The target is Cx9C motif-containing protein 4, a mitochondrial protein from Helotiales.

Target sequence: MLKRQRIQACLGKNSYQESKCQAQIDALYECCNSFYARNGDEAKSVCCPQASLLRLKMKQRAEESSKR

Starting nanobody, numbered sequentially along the chain: QVQLVESGGGSVQAGGSLRLSCVASGDTSSIFEVGWFRQAPGKEREGVAALIVSDGSTYYADSVKGRFTVSLDNAKNTVYLQMNSLKPEDTALYYCAAAVRDSGIYGLESDFDYWGQGTQVTVSA

Co-folded model of the target and the binder:
């Protein structure tokens, strides 16, 4: 919950430029990844995307980082 | 597939108002989030406003809060951006965009799969 609120505040301040909020976004997705690892993919959290979408987003972000 | 068509752009003097429209067609029942983005020449595209279809929640860039209002008319599959107290800094090509999945983060450009062609807004001093 707090990590999501921090991301939305960061985006609002930075004109929703994702590149300026990368660390906060990565922190949320790592937290959600740990949540599913502990509780299984069928578990529910209001702060997290579905496990399959989470994995897709994390893969996309890792690929973008490796291209640098 | 979702198609988006923007309209309502134009030229106004600073302090004026414009209302942009975005008509959605195709598989419109799949839309989770609609966003307005803008890009000025030589600058990165930035997010302006977003609306979550299921509950009507809205999000704004701090630079437009209190001046811009995003709204939805479900009966017409149309999203509006009411822009008041316009400034020269608001000059840009404005895009409507749609996302079909909930990533947990709203207004995030990389989540939007469908984009309109853009409508130009020019604000003169």
């Amino acid at each position: 919950m707090l990590k999501r609120q921090r991301i939305q505040a960061c985006l609002g301040k930075n004109s929703y430029q994702e590149s300026k909020c990368q660390a906060q976004i990565d922190a949320l997705y790592e937290c959600c990844n740990s949540f599913y690892a502990r509780n299984g993919d069928e578990a529910k959290s209001v702060c997290c995307p579905q496990a399959s979408l989470l994995r897709l987003k994390m893969k996309q972000r890792a690929e973008e980082s490796s291209k640098r | 597939q979702v198609q988006l068509v923007e309209s309502g752009g134009g030229s106004v003097q600073a302090g004026g108002s414009l209302r942009l429209s975005c008509v959605a067609s195709g598989d419109t029942s799949s839309i989770f989030e609609v966003g307005w983005f803008r890009q000025a020449p030589g600058k990165e595209r930035e997010g302006v406003a977003a609306l979550i279809v299921s509950d009507g929640s809205t999000y704004y860039a701090d630079s437009v809060k209190g001046r811009f209002t995003v709204s939805l008319d479900n009966a017409k599959n149309t999203v509006y951006l009411q822009m008041n107290s316009l400034k020269p800094e608001d000059t840009a090509l404005y895009y409507c965009a749609a996302a079909v999945r909930d990533s947990g983060i709203y207004g995030l450009e990389s989540d939007f799969d469908y984009w309109g062609q853009g409508t130009q807004v020019t604000v003169s001093a």

All structures and changes in binding described here are computed predictions, not measurements.

## Trial 1: positions 28 and 57

Thr28Ile and Ser57Arg replace binder residues in CDR1 and CDR2, neither in steady contact with the target. The swaps are predicted to be roughly neutral for affinity. The new residues also lack steady contacts, which probably explains the result. The starting design remains the template, meaning the best design so far.

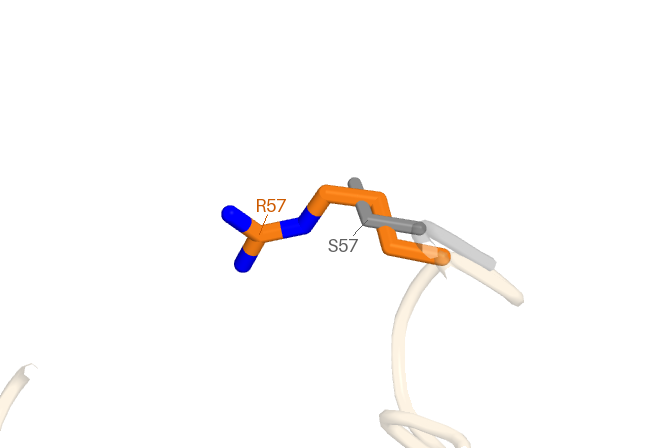
Ser57Arg, with no target residue near enough to draw; close-ups show old side chains in gray, new ones in orange and target residues in blue. In every panel, a dashed line is a polar contact in that particular model; the text counts only contacts that most of the models share.

## Trial 2: positions 105 and 111

Ile105His and Asp111Gln alter CDR3, where Ile105 rests against target Ile7, Ile25, Leu28 and Tyr29, and Asp111 forms a salt bridge with target Lys57. The resulting binder is predicted to be looser than the template. It cannot be placed reliably on the target. Either a polar ring in a hydrophobic patch or the lost charge pair could be responsible.

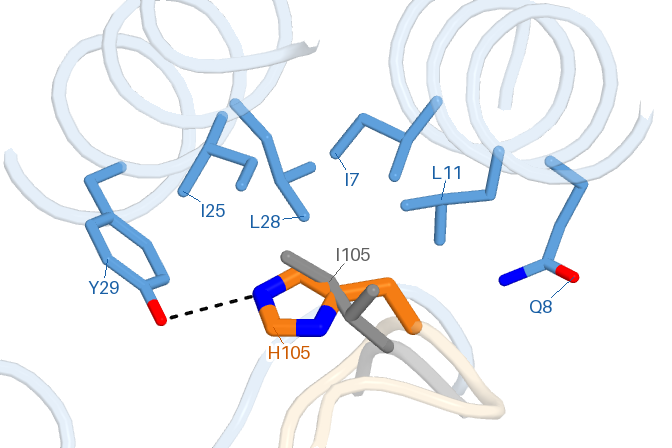
Ile105His with target Ile7, Ile25, Leu28 and Tyr29.

## Trial 3: positions 59 and 103

Binder Tyr59, in CDR2, grazes target Gln8 and Tyr16, while Ser103, in CDR3, brushes target Tyr29, Pro49 and Leu53. Swap in Tyr59Ile and Ser103His, and the binder is expected to end up weaker. No dependable binding arrangement emerges, and such light original contacts do little to explain why.

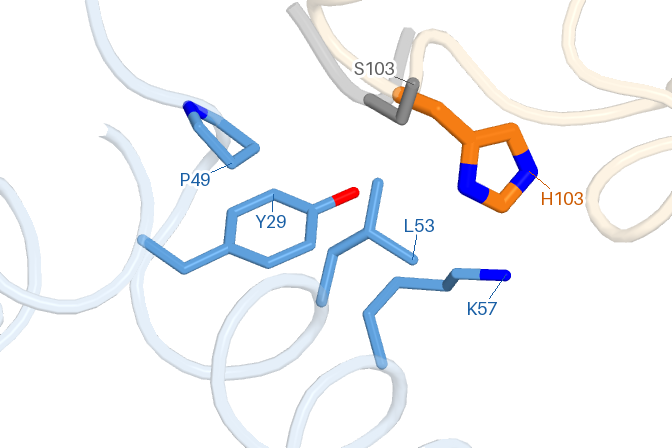
Ser103His with target Tyr29, Pro49, Leu53 and Lys57.

## Trial 4: positions 104 and 105

Gly104Ala and Ile105Phe enlarge a glycine whose backbone hydrogen-bonds to target Arg4 and the isoleucine in the hydrophobic patch. As modelled, the pair appears to impair binding. The binder's placement is uncertain. Rings have now twice fared poorly at 105, suggesting a preference for isoleucine's shape, although neither was tried alone.

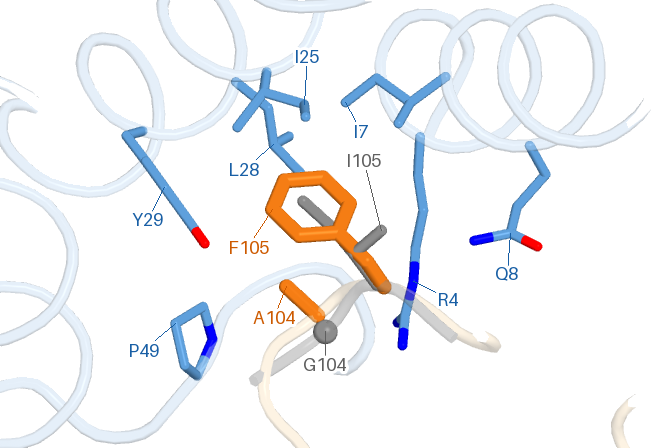
Gly104Ala and Ile105Phe with target Arg4, Ile7, Ile25, Leu28 and Tyr29.

## Trial 5: positions 104 and 108

Gly104Met and Leu108Tyr change the same glycine and a CDR3 leucine lying against target Leu11 and Glu18. Modelled in complex, the variant is seemingly a stronger binder.

Met104 keeps the backbone bond and settles against target Arg4 and the loop from Val46 to Pro49. Tyr108 retains the leucine's contacts, reaches target Ile25, and hydrogen-bonds to target Gln22 and the Glu18 backbone. In the binder's framework, Glu44 engages target Gln17 and Ser19 as Glu46 loses its hydrogen bond to target Ser15. Binder Ile105 leaves target Leu28, and binder Glu109 now lies near the like-charged target Glu18. Added buried surface and hydrogen bonding plausibly outweigh these costs, and both swaps enter the template.

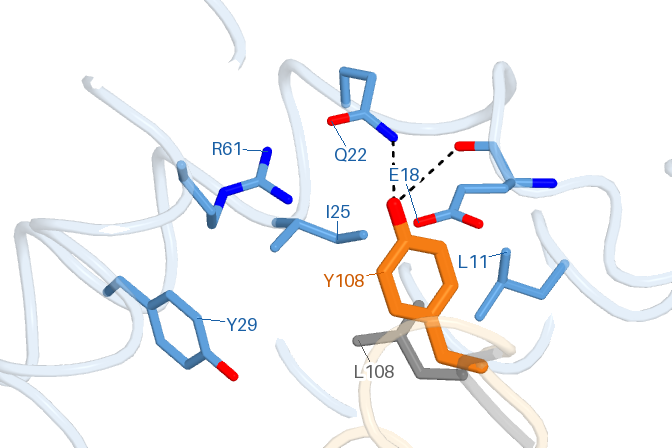
Leu108Tyr with target Leu11, Glu18, Gln22 and Ile25.

## Trial 6: positions 101 and 104

Arg101Glu reverses the charge of a CDR3 residue resting on target Leu53, and Met104Gly removes the side chain lying along the Val46 to Pro49 loop. The swaps reduce predicted affinity. Glu101 still meets Leu53, but Gly104 keeps only its backbone bond, and binder Ile105 slips off target Ile7. Lost packing is a likely cause, though the charge reversal may contribute.

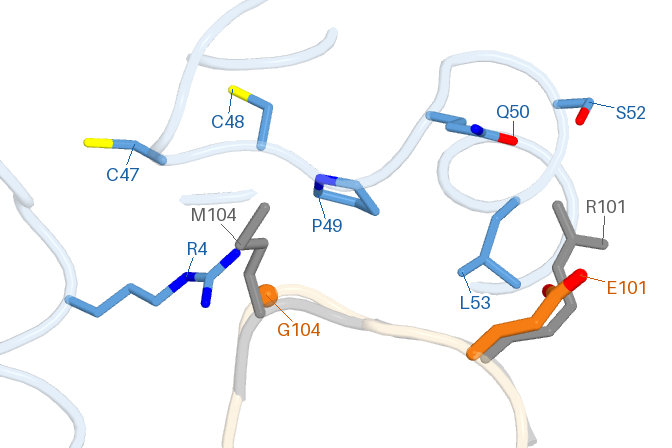
Arg101Glu and Met104Gly with target Arg4, Cys47, Cys48, Pro49 and Leu53.

## Trial 7: positions 101 and 107

Arg101Val and Gly107Gln replace the arginine on target Leu53 and a CDR3 glycine that just reaches target Tyr16. The resulting binder is predicted to be far looser than the template. No credible complex is obtained. Valine may be too short, or the loop may need glycine's small size and backbone freedom.

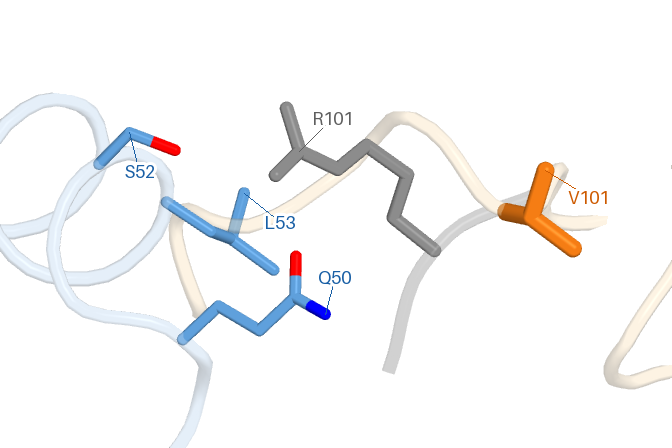
Arg101Val, laid onto the template's pose, with target Gln50, Ser52 and Leu53.

## Trial 8: positions 59 and 101

In the current template, Tyr59 leans on target Gln8 and Arg101 on target Leu53. Swap in Tyr59Ile and Arg101Tyr, and the binder is expected to end up much weaker. Its position on the target is unresolved. Tyr59Ile is shared with trial 3, which casts suspicion on that swap without clearing Arg101Tyr.

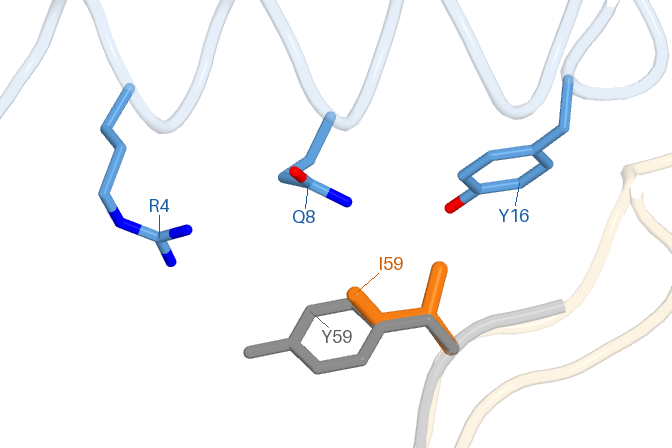
Tyr59Ile, laid onto the template's pose, with target Arg4, Gln8 and Tyr16.

## Trial 9: positions 101 and 104

Arg101Trp and Met104Phe put aromatic rings where the binder meets target Leu53, Arg4 and the Val46 to Pro49 loop. In the model, this appears to impair binding. Both rings preserve the earlier packing, but position 104 loses its backbone hydrogen bond to Arg4. Perhaps a rigid ring displaces the backbone where flexible methionine adapts, though the tryptophan could also be at fault.

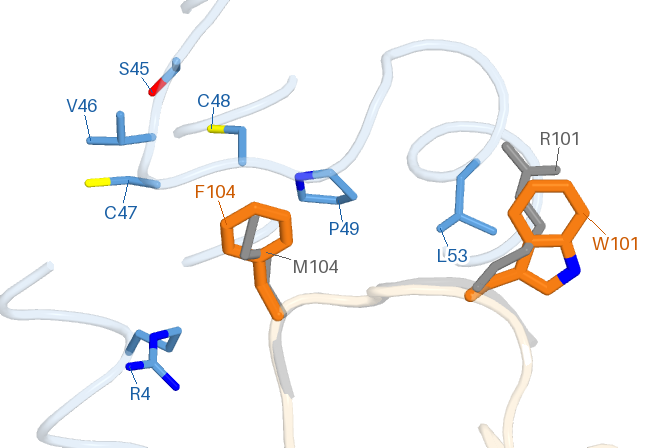
Arg101Trp and Met104Phe with target Arg4, Val46 to Pro49, and Leu53.

## Trial 10: positions 59 and 104

Tyr59Asn and Met104Leu replace the ring on target Gln8 and the methionine beside target Arg4 and Val46 to Pro49. The modelled variant is seemingly a far weaker binder. It has no trustworthy placement. Every variant lacking Tyr59 has now scored poorly, so the ring may matter, but branched leucine could also fit less well than methionine.

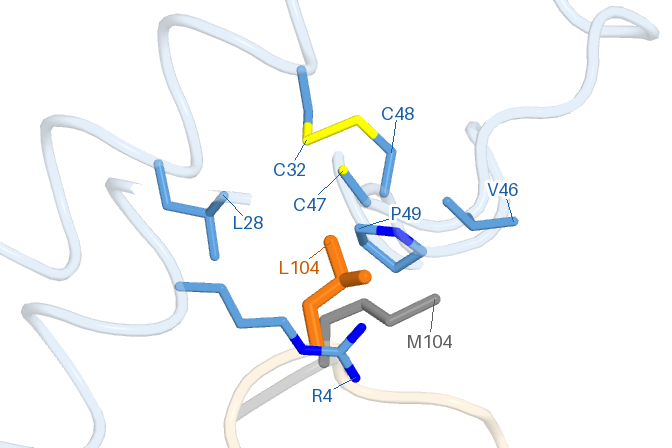
Met104Leu with target Arg4, Leu28, Cys32 and Val46 to Pro49.

## Trial 11: positions 103 and 108

Ser103Arg changes a residue whose backbone now hydrogen-bonds to target Tyr29, and Tyr108Trp changes the ring contacting target Leu11, Glu18, Gln22 and Ile25. The swaps sharply reduce predicted affinity. The complex cannot be modelled with confidence. Tryptophan is bulkier and lacks tyrosine's hydroxyl, while arginine may crowd its site and repel nearby target Lys57.

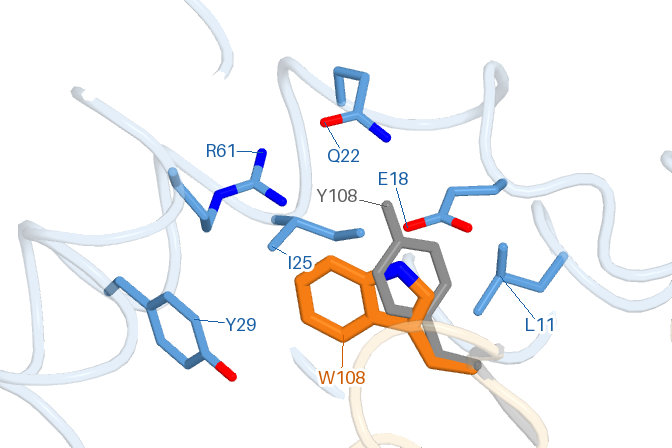
Tyr108Trp, laid onto the template's pose, with target Leu11, Glu18, Gln22 and Ile25.

## Trial 12: positions 107 and 108

Gly107Val and Tyr108Val replace the glycine near target Tyr16 and the tyrosine spanning target Leu11, Glu18, Gln22 and Ile25. The resulting binder is predicted to be looser than the template. Val107 and binder Tyr60 and Ala61 engage Tyr16, but Val108 touches only Glu18, and binder Glu44 releases target Gln17 and Ser19. The new contacts apparently cannot repay these losses.

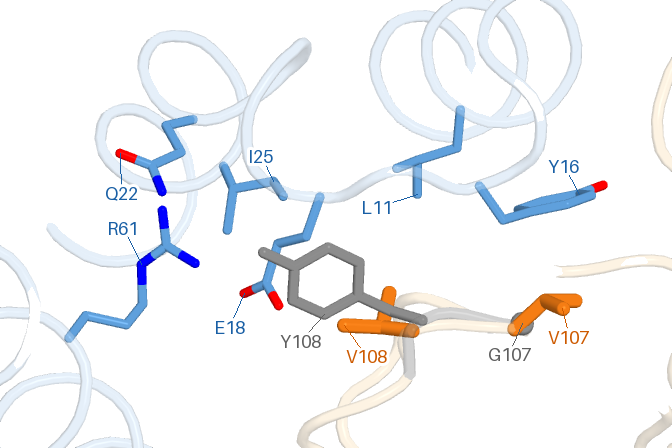
Gly107Val and Tyr108Val with target Leu11, Tyr16, Glu18, Gln22 and Ile25.

## Trial 13: positions 106 and 110

In CDR3, Tyr106 lies against target Arg4 and bonds through its backbone to target Gln8, while Ser110 hydrogen-bonds to target Glu18. Swap in Tyr106Arg and Ser110Ala, and the binder is expected to end up weaker. Arg106 stays with Gln8 but leaves Arg4, possibly through charge repulsion. Ala110 trades the Glu18 bond for a backbone bond to target Lys57. Framework contacts also rearrange, so the cause is hard to assign.

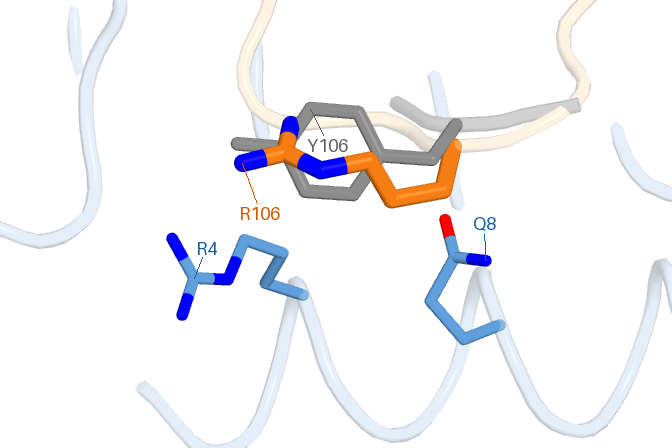
Tyr106Arg with target Arg4 and Gln8.

## Trial 14: positions 102 and 110

Asp102Ser alters a CDR3 residue skimming target Pro49 and Leu53, and Ser110Phe replaces the serine bonded to target Glu18. As modelled, the pair appears to impair binding severely. No reliable arrangement is found. A large nonpolar ring may be ill suited between target Glu18 and Lys57, or Asp102 may help shape the loop.

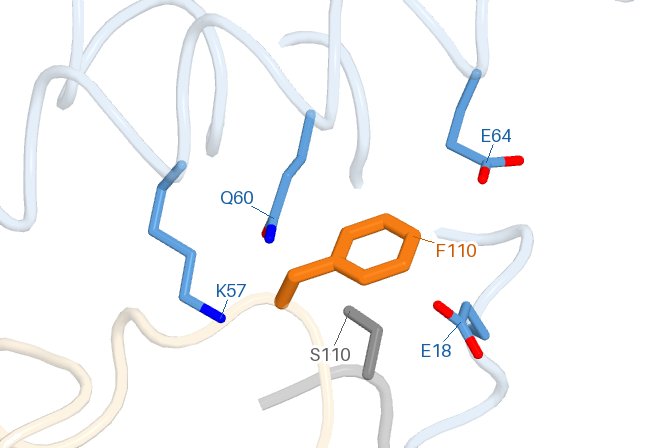
Ser110Phe, laid onto the template's pose, with target Glu18, Lys57, Gln60 and Glu64.

## Trial 15: positions 109 and 113

Glu109Ala and Asp113Asn remove negative charges from CDR3, the first close to target Glu18 and the second without a steady partner. Modelled in complex, the variant is seemingly a much stronger binder.

Ala109 nestles against Glu18, which gains a salt bridge with the binder's framework Arg45 while losing its hydrogen bond to binder Ser110. Binder Arg101 also bonds to target Gln50. Relief of repulsion at Glu18 is the most natural explanation, although Asn113, still without steady contact, could help indirectly. Both swaps are carried into the template.

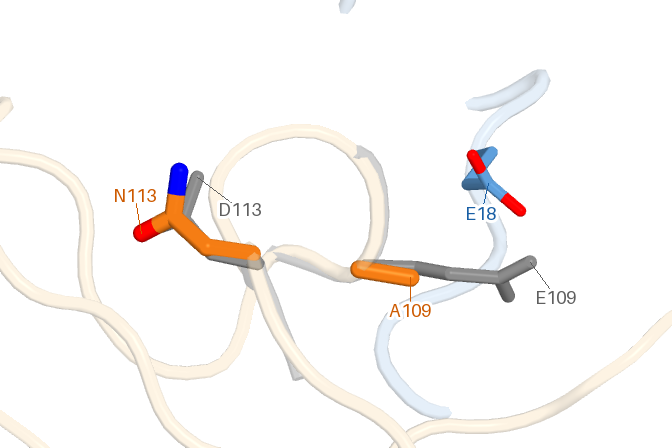
Glu109Ala and Asp113Asn with target Glu18.

## Trial 16: positions 103 and 107

Ser103Met and Gly107Lys put long side chains in place of the serine bonded to target Tyr29 and the glycine beside target Tyr16. The swaps greatly reduce predicted affinity. The binder's position is again uncertain. Crowding at either site would agree with the earlier results for large residues there.

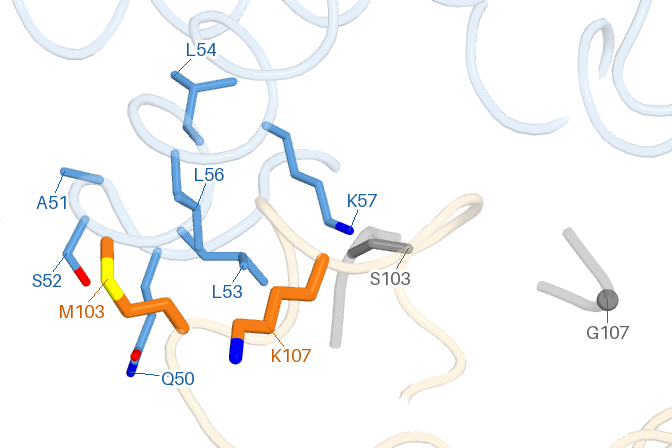
Ser103Met and Gly107Lys, laid onto the template's pose, with target Gln50 to Leu54, Leu56 and Lys57.

## Trial 17: positions 104 and 107

Met104Tyr and Gly107Phe replace the methionine along target Arg4 and Val46 to Pro49, and the glycine near target Tyr16. The resulting binder is predicted to be far looser than the template. Tyr104 keeps the Arg4 bond, reaches target Leu28 and hydrogen-bonds to the target backbone from Val46 to Cys48, while Phe107 meets Tyr16. However, binder Arg45 and Glu44 lose their bonds to target Glu18, as does Arg101 to target Gln50. The rings may gain local contacts by shifting the wider interface unfavorably.

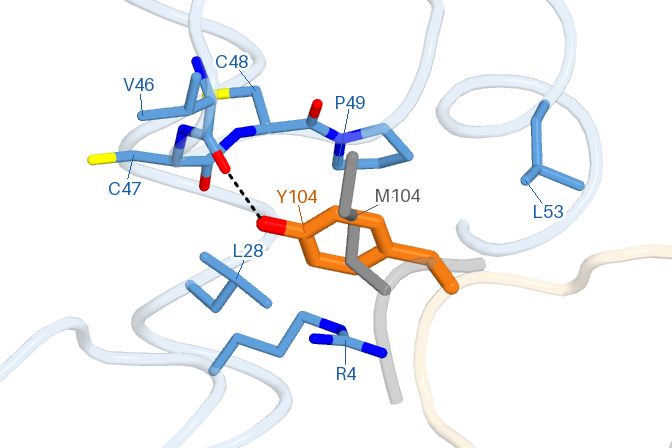
Met104Tyr with target Arg4, Leu28 and Val46 to Pro49.

## Trial 18: positions 101 and 103

Arg101 now rests on target Leu53 and hydrogen-bonds to target Gln50 and Ser52, while the Ser103 backbone bonds to target Tyr29. Swap in Arg101Phe and Ser103Thr, and the binder is expected to end up stronger.

Phe101 gives up the hydrogen bonds but stays on Leu53, a suitable partner for a nonpolar ring. Thr103 keeps the Tyr29 bond and adds contact with target Lys57, and binder Ser110 bonds to target Glu18 through its backbone. Snugger packing may explain the gain, though neither swap is isolated. Both are kept.

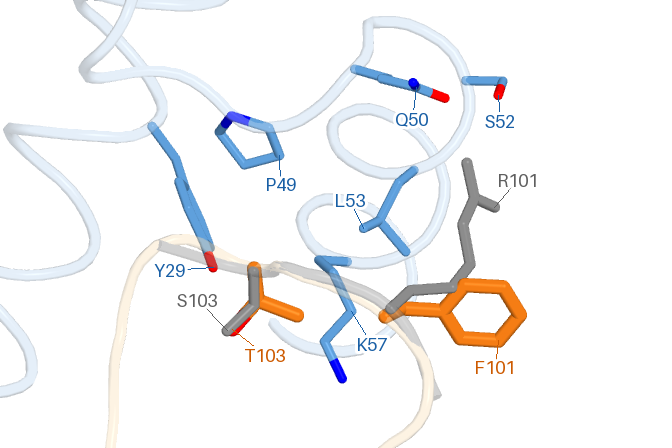
Arg101Phe and Ser103Thr with target Tyr29, Gln50, Ser52, Leu53 and Lys57.

## What the predictions favor

The best design overall carries Arg101Phe, Ser103Thr, Gly104Met, Leu108Tyr, Glu109Ala and Asp113Asn. Its interface is modelled with confidence, and it is predicted to bind far better than the starting design.

Final sequence: QVQLVESGGGSVQAGGSLRLSCVASGDTSSIFEVGWFRQAPGKEREGVAALIVSDGSTYYADSVKGRFTVSLDNAKNTVYLQMNSLKPEDTALYYCAAAVFDTMIYGYASDFNYWGQGTQVTVSA

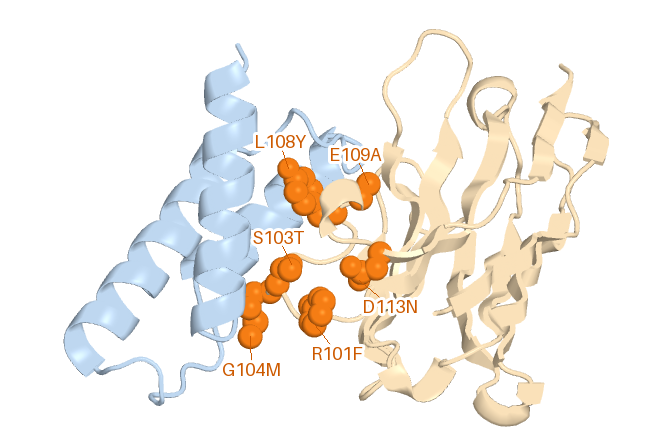
The final complex, with the target in pale blue, the binder in pale orange and side chains that differ from the start as orange spheres.

The predictions favor an interface carried mainly by CDR3, although paired swaps leave each individual preference an inference. Its core is flexible Met104 along target Arg4 and Val46 to Pro49, aliphatic Ile105 against target Ile7, Ile25 and Tyr29, and aromatic Tyr106 on target Arg4. Tyr108 combines packing on target Leu11 and Ile25 with hydrogen bonds to target Glu18 and Gln22. Phenylalanine suits position 101 beside target Leu53, though variants with tyrosine or tryptophan there fare poorly.

Around this core, the models prefer small residues: threonine or serine at 103, glycine at 107, alanine at 109 and serine at 110. They retain complementary charges, with binder Arg45 facing target Glu18 and binder Asp111 facing target Lys57. Binder Tyr59 on target Gln8, and framework residues 44, 46, 47 and 62 along target Gly12 to Ser19, complete the interface. The predictions argue against negative charge at 109, bulk at 103, 107 or 110, rings at 104 or 105, and replacing the tyrosines at 59, 106 or 108.